Edits to a minibinder against a bacterial PadR-like transcriptional regulator

The binder, a helical protein of 77 residues, covered a largely helical surface on a bacterial transcriptional regulator of the PadR-like family. This surface combined aromatic and aliphatic side chains with several charged residues and two loops. All structures and outcomes here came from a structural model and are plausible predictions, untested by experiment.

Target sequence: MLELATLGILQSKPLHGYRLKQQLEQFMSGCISVNYGAIYPLLRRLEERGDITTLIQEAGEAGPSRKIYSITSQGAIAFRRKMLEHPHESWVNARSRFIIKYFFFSHLEPAERIKLLEHRIMVCRLRLETLEVQPIPSDDFYEIAVWHRFIAVIKEELEWLNQRLALEQRQELESRN

Starting binder sequence: MEKLSREEMKKKVDKMNSDELSKLLAELSKEGAKNKEAQRLVFAFFLADMSGGFASDEAYFKFFKETIVELNEIVNS

Folding the sequences together gives this model.
Amino acid sequence: MLELATLGILQSKPLHGYRLKQQLEQFMSGCISVNYGAIYPLLRRLEERGDITTLIQEAGEAGPSRKIYSITSQGAIAFRRKMLEHPHESWVNARSRFIIKYFFFSHLEPAERIKLLEHRIMVCRLRLETLEVQPIPSDDFYEIAVWHRFIAVIKEELEWLNQRLALEQRQELESRN
Amino acid sequence: MEKLSREEMKKKVDKMNSDELSKLLAELSKEGAKNKEAQRLVFAFFLADMSGGFASDEAYFKFFKETIVELNEIVNS
Repeated sequence: MLELATLGILQSKPLHGYRLKQQLEQFMSGCISVNYGAIYPLLRRLEERGDITTLIQEAGEAGPSRKIYSITSQGAIAFRRKMLEHPHESWVNARSRFIIKYFFFSHLEPAERIKLLEHRIMVCRLRLETLEVQPIPSDDFYEIAVWHRFIAVIKEELEWLNQRLALEQRQELESRN
Repeated sequence: MEKLSREEMKKKVDKMNSDELSKLLAELSKEGAKNKEAQRLVFAFFLADMSGGFASDEAYFKFFKETIVELNEIVNS
């Protein structure tokens, strides 16, 4: 997730390391599995691979030299590959990754956006089906409430996803005309 | 659904991706829908899965695969 978000943010403009770290922390503050201590090691690896470049902004009268991070053409290709992949990851991480992907949907083609939405809908529907196929496995009032909460969360996500898919499909049809 | 031994199921799930594991869980959950032990196992799985308390994605998939193997045993018993 951190690599995807880093490349996505740098798609907009080059940033000083401090600003990039600050934006990543703010952007991903709702993600429970992110290790922000890995930001500078990640930037080093991205530069070594050629996905980003650094420039030293030389000291002017106003302040000291700073590193500016900029995405390369290779980095833009890597970003797009990361947008379209489905990594082998937990349910919670996959859900967080999809929201990050949706934030950057403007970088994708309409057909790619539709495919990502359809895949997430299929995954959520399968889970809902699994939860609903059997009676609630408990007589405990609080355990029953947790089970219903799981179902309600998935149904709410599916409603949002279906609305987003309908918007993408309408836009695709209008663009053909 | 084809009945598999514990070892056959272990081999089957070892190379599965997330989508394949989810489909298999759905199938076994349907077969075990009237079995209380199966119901409790599926509930325990989703409690852990949706709470997100795994140290790594590897630990998550180890747990997922183990759940499927145990659910298969219950359904076939």

Initially, binder helix 2 lay along the target from H119 to V133. Helix 3 met target W147, F150 and their neighbours, and helix 4 reached the target loop from H88 to S90. Each trial edited the best design so far, called the parent, and was compared with it.

Trial 1. The edit K30->V, in binder helix 2, left the ranking about the same. Valine rested against target V133 as lysine had, suggesting that either side chain supplied enough hydrocarbon there. Binder R40 gained a hydrogen bond to the target P137 backbone, without evident benefit. The parent was kept.

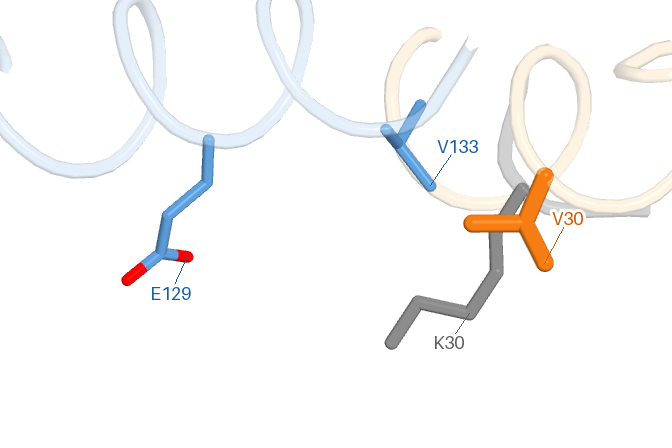
Binder edit K30->V near target E129 and V133, with the old side chain gray, the new one orange and target residues blue. The close-ups each come from a single predicted structure, whose polar contacts are dashed; some don't hold up in repeat predictions, and the text doesn't count them.

Trial 2. With L47->I in helix 3, the design ranked level with the parent. Both isomers offered a nonpolar surface to target F150. Binder L25 lost contact with target T130, and binder F46 with target F150, at no apparent cost. Leucine stayed.

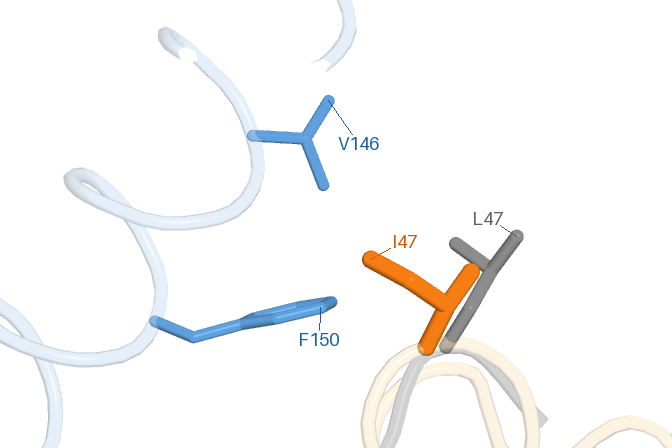
Binder edit L47->I beside target V146 and F150.

Trial 3. Combining A33->L, in the loop after helix 2, with A38->Q in helix 3 made no appreciable difference. Position 33 moved its contact from target Q134 to V133, which binder K30 ceased to touch. A38 had only grazed target Q134, and glutamine found no stable partner. Neither edit was retained.

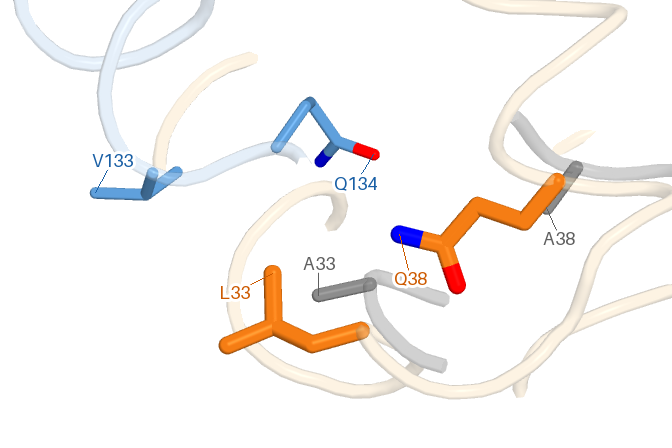
Binder edits A33->L and A38->Q near target V133 and Q134.

Trial 4. The helix 3 edits Q39->L and D49->Y produced a far poorer predicted binder. In the parent, Q39 lay against target Q134 and P137, while D49 touched target W91 and formed a salt bridge with R127. The variant could not be placed reliably, so its contacts were unknown. Exchanging the charged aspartate for a bulky ring was a plausible cause, but the edits were not separated. Both were discarded.

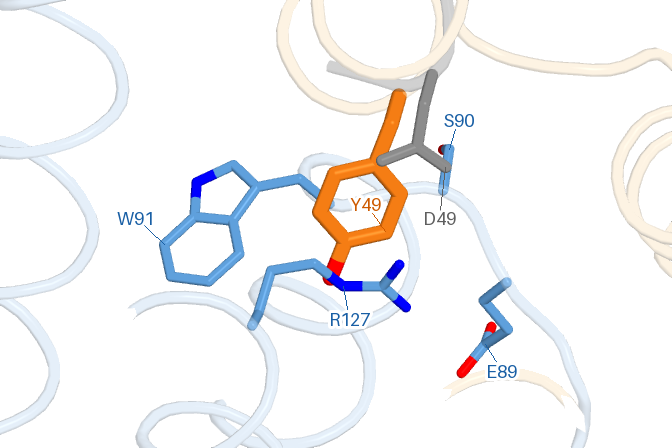
Binder edit D49->Y with target E89, S90, W91 and R127.

Trial 5. R40->T, in helix 3, neither raised nor lowered the ranking. Both side chains only brushed target P137, so the arginine apparently contributed little in this parent. Binder F46 lost its contact with target F150. The parent stood.

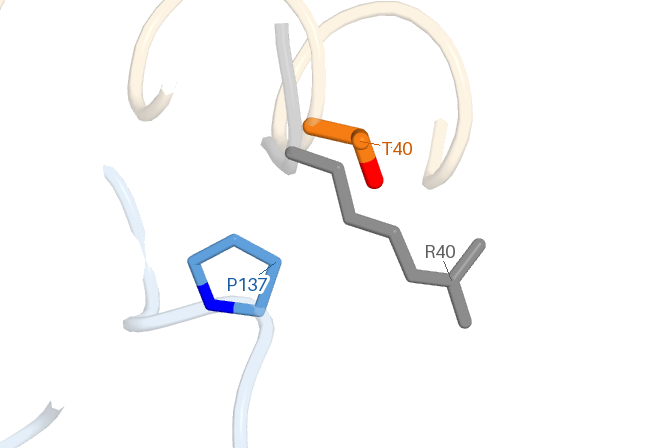
Binder edit R40->T near target P137.

Trial 6. The design carrying D19->E in helix 2 was a comparable predicted binder. The longer acid traded a hydrogen bond with target H119 for contact with M122. Elsewhere, binder R40 bonded to the target P137 backbone and paired with E143, and binder F43 reached target V146. These additions brought no net gain, and the edit was dropped.

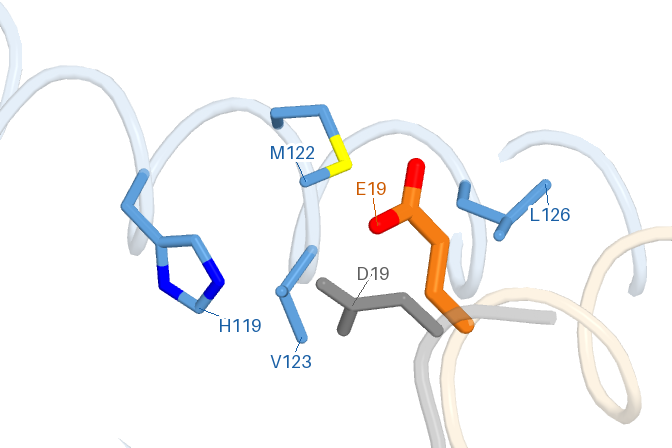
Binder edit D19->E among target H119, M122, V123 and L126.

Trial 7. Together, R40->I and F43->V in helix 3 ranked far lower. R40 had been marginal to the interface, whereas the F43 ring had lain against target P137, E143 and W147. The model gave no trustworthy arrangement for the new complex. Since position 40 had tolerated threonine, loss of the ring was the likelier cause, although F43->V was not tried alone. The parent was retained.

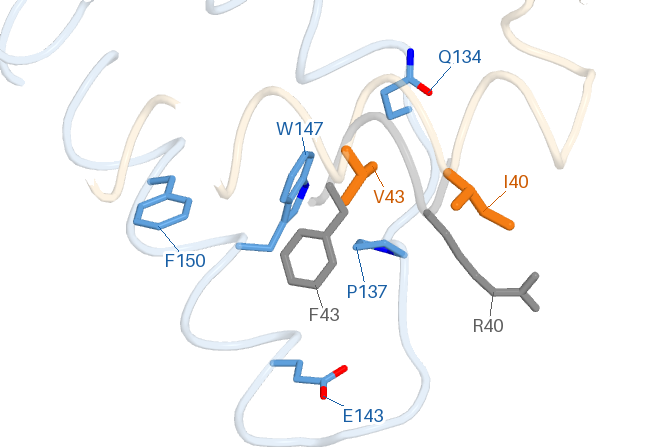
Binder edits R40->I and F43->V with target Q134, P137, E143, W147 and F150.

Trial 8. D19->Q left the design's standing essentially unchanged. The neutral amide gave up the hydrogen bond to target H119 and lay against M122 and V123, while binder F43 gained contact with target V146. As with glutamate, the hydrogen bond seemed replaceable. The edit was not kept.

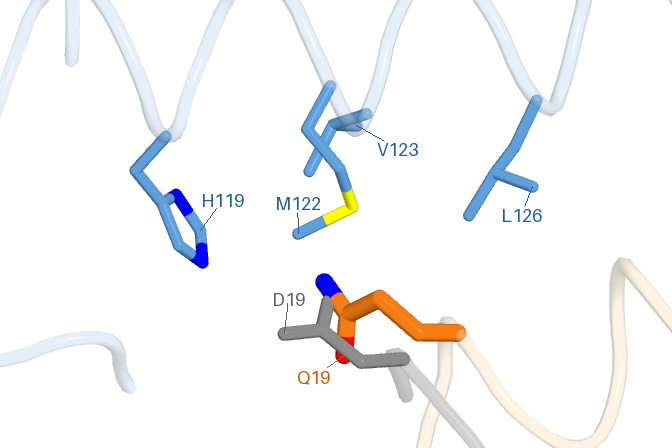
Binder edit D19->Q among target H119, M122, V123 and L126.

Trial 9. Introducing M50->P into helix 3 gave a poorer predicted binder. Methionine had reached target F150 and I154, but proline touched only F150, and binder K30 lost target V133. Proline is short and lacks the backbone amide hydrogen that a helix uses, so both reduced reach and helix strain may have contributed. Methionine remained.

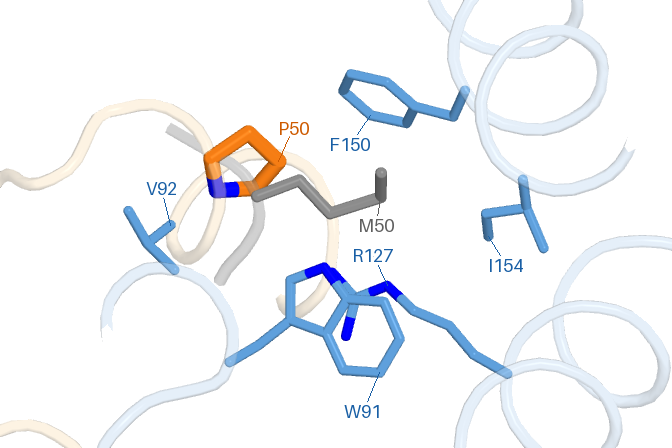
Binder edit M50->P with target W91, R127, F150 and I154.

Trial 10. V42->Y, also in helix 3, ranked lower. Valine had made only glancing contact with target Q134 and W147, whereas tyrosine pressed against both, as well as T130 and L131. Binder M50 gained target W91, but binder L25 and F46 lost target T130, and binder K30 lost target V133. The ring probably crowded its neighbours away from the target helix. The edit was rejected.

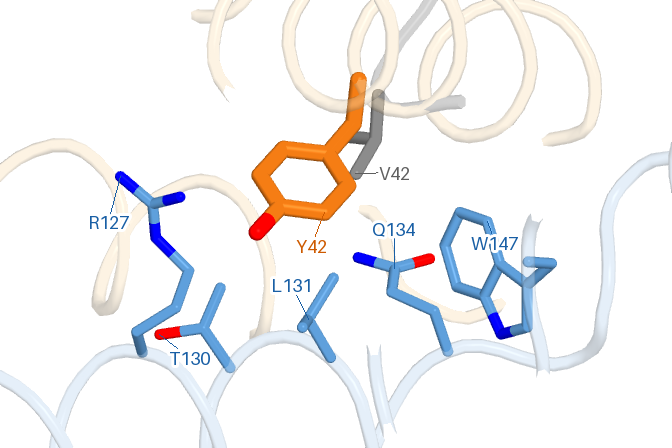
Binder edit V42->Y with target T130, L131, Q134 and W147.

Trial 11. The paired helix 3 edits F46->V and S51->M yielded a better predicted binder. F46 had touched target R127, T130, L131, W147 and F150; valine kept only L131 and F150. M51, like serine, skimmed target V92, and it also lightly met I32. Binder S18 gained a hydrogen bond to target H88, and binder D19 settled against target H119 and M122. Binder K30, F43 and D57 lost contacts with target V133, E143 and S90, respectively. A smaller residue at 46 may have let the helices seat differently, but neither edit could be credited alone. This design became the parent.

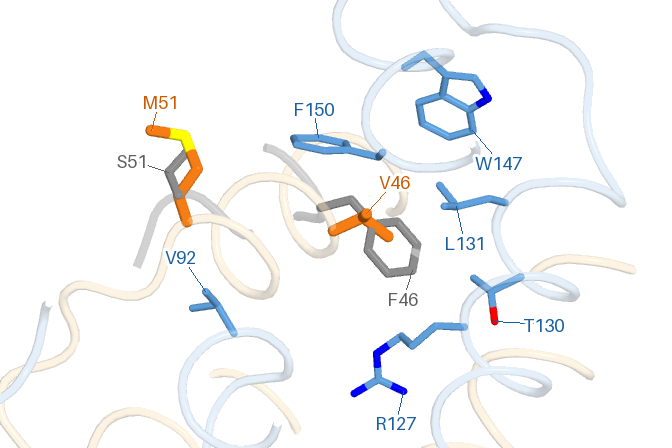
Binder edits F46->V and S51->M with target V92, R127, L131, W147 and F150.

Trial 12. D19->V ranked higher than the new parent. Aspartate had hydrogen-bonded to target H119 and touched both H119 and M122; valine kept only the nonpolar contact with H119. The hydrogen bond to target H88 passed from binder S18 to the backbone of M16, binder K30 regained target V133, and binder V46 reached target W147. A compact nonpolar residue may have suited this partly hydrophobic patch better than the polar ones, although glutamate and glutamine had been tried in an earlier parent. The edit was carried forward.

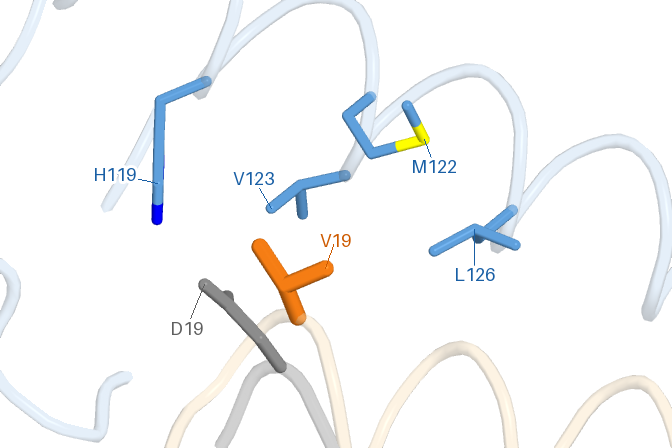
Binder edit D19->V among target H119, M122, V123 and L126.

Trial 13. Predicted binding fell sharply with D49->S. Aspartate had formed a salt bridge with target R127, touched S90 and W91, and hydrogen-bonded to the W91 backbone, while its own backbone bonded to those of W91 and V92. Serine kept just a hydrogen bond to R127. Binder M16, S22 and K30 also lost contacts, while V19 and Q39 gained some. The carboxylate apparently anchored a polar network that a short, neutral side chain could not sustain, consistent with the tyrosine variant in trial 4. Aspartate was kept.

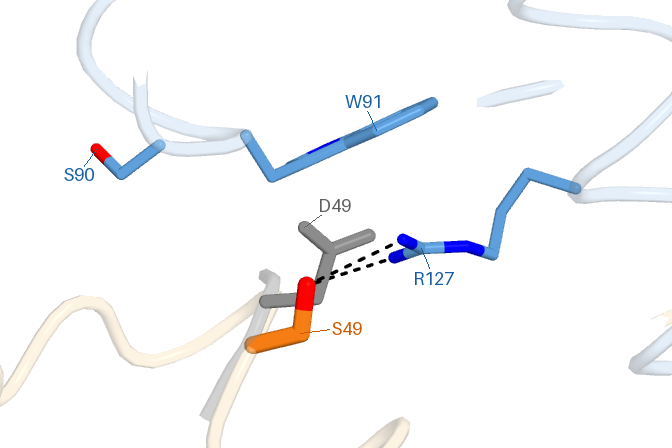
Binder edit D49->S with target S90, W91 and R127.

Trial 14. A26->V, in helix 2, made the design a better predicted binder. Alanine had touched only target E129 in this parent, while valine spanned L126, E129 and T130, probably filling spare room between the helices. Binder V19 reached target M122, and the binder Q39 backbone bonded to target Q134. The hydrogen bond to target H88 returned from binder M16 to S18, and binder D49 lost contact with target S90. This variant became the parent.

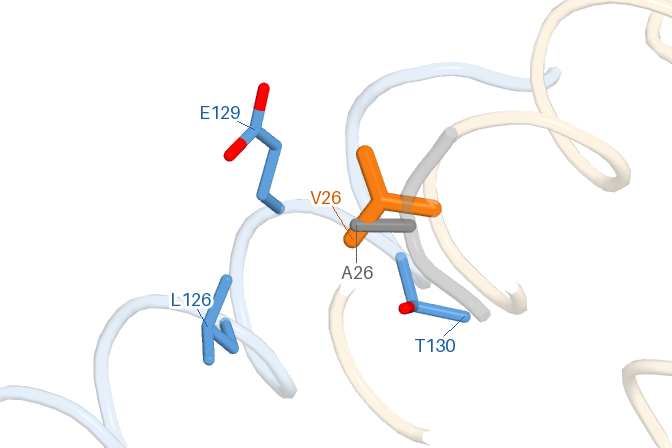
Binder edit A26->V beside target L126, E129 and T130.

Trial 15. The combination of K23->R in helix 2 and R40->A in helix 3 ranked lower. Position 23 stayed against target L126. In this parent, R40 had bonded to the target P137 backbone and formed a salt bridge with E143, neither of which alanine could do. Binder K30 gained a salt bridge with target E129, but binder S18, Q39 and F43 lost contacts with target H88, Q134 and V146, respectively. Removing an arginine that was now engaged, unlike in trial 5, could explain the decline, though the edits were not isolated. Neither was adopted.

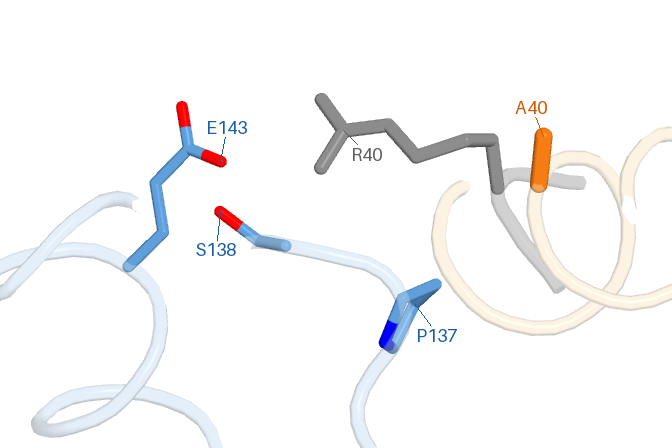
Binder edit R40->A near target P137, S138 and E143.

The best design was that of trial 14, carrying D19->V, A26->V, F46->V and S51->M. It ranked far higher than the starting design, and its interface was modelled with confidence.

Final binder sequence: MEKLSREEMKKKVDKMNSVELSKLLVELSKEGAKNKEAQRLVFAFVLADMMGGFASDEAYFKFFKETIVELNEIVNS

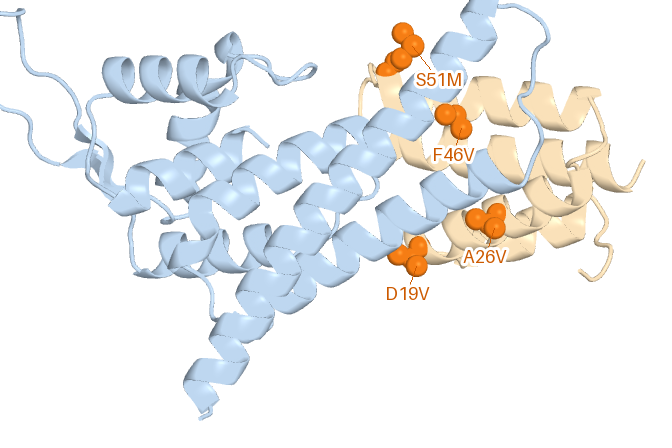
The final complex, with the target pale blue, the binder pale orange and side chains that differ from the start shown as orange spheres.

For this target, the predictions favored a polar anchor surrounded by well-sized nonpolar side chains. The clearest requirement was aspartate at binder position 49, linking target R127 with the backbone around W91. On the hydrophobic patch, they favored an aromatic ring at binder 43 against target P137 and W147, leucine or isoleucine at 47 against F150, and methionine at 50 reaching I154. Valine at 46 was favored as a pair with methionine at 51.

Along helix 2, the predictions favored compact valines at binder 19, near target H119 and M122, and at 26, across L126, E129 and T130. Arginine at binder 40 appeared worth keeping once it engaged target E143, while 30, 33 and 38 seemed tolerant. The changes to avoid were removal of the charge at 49, proline at 50, a bulky ring at 42 and probably a small residue at 43. Additional contacts at one position did not ensure better predicted binding, particularly when neighbouring residues lost theirs.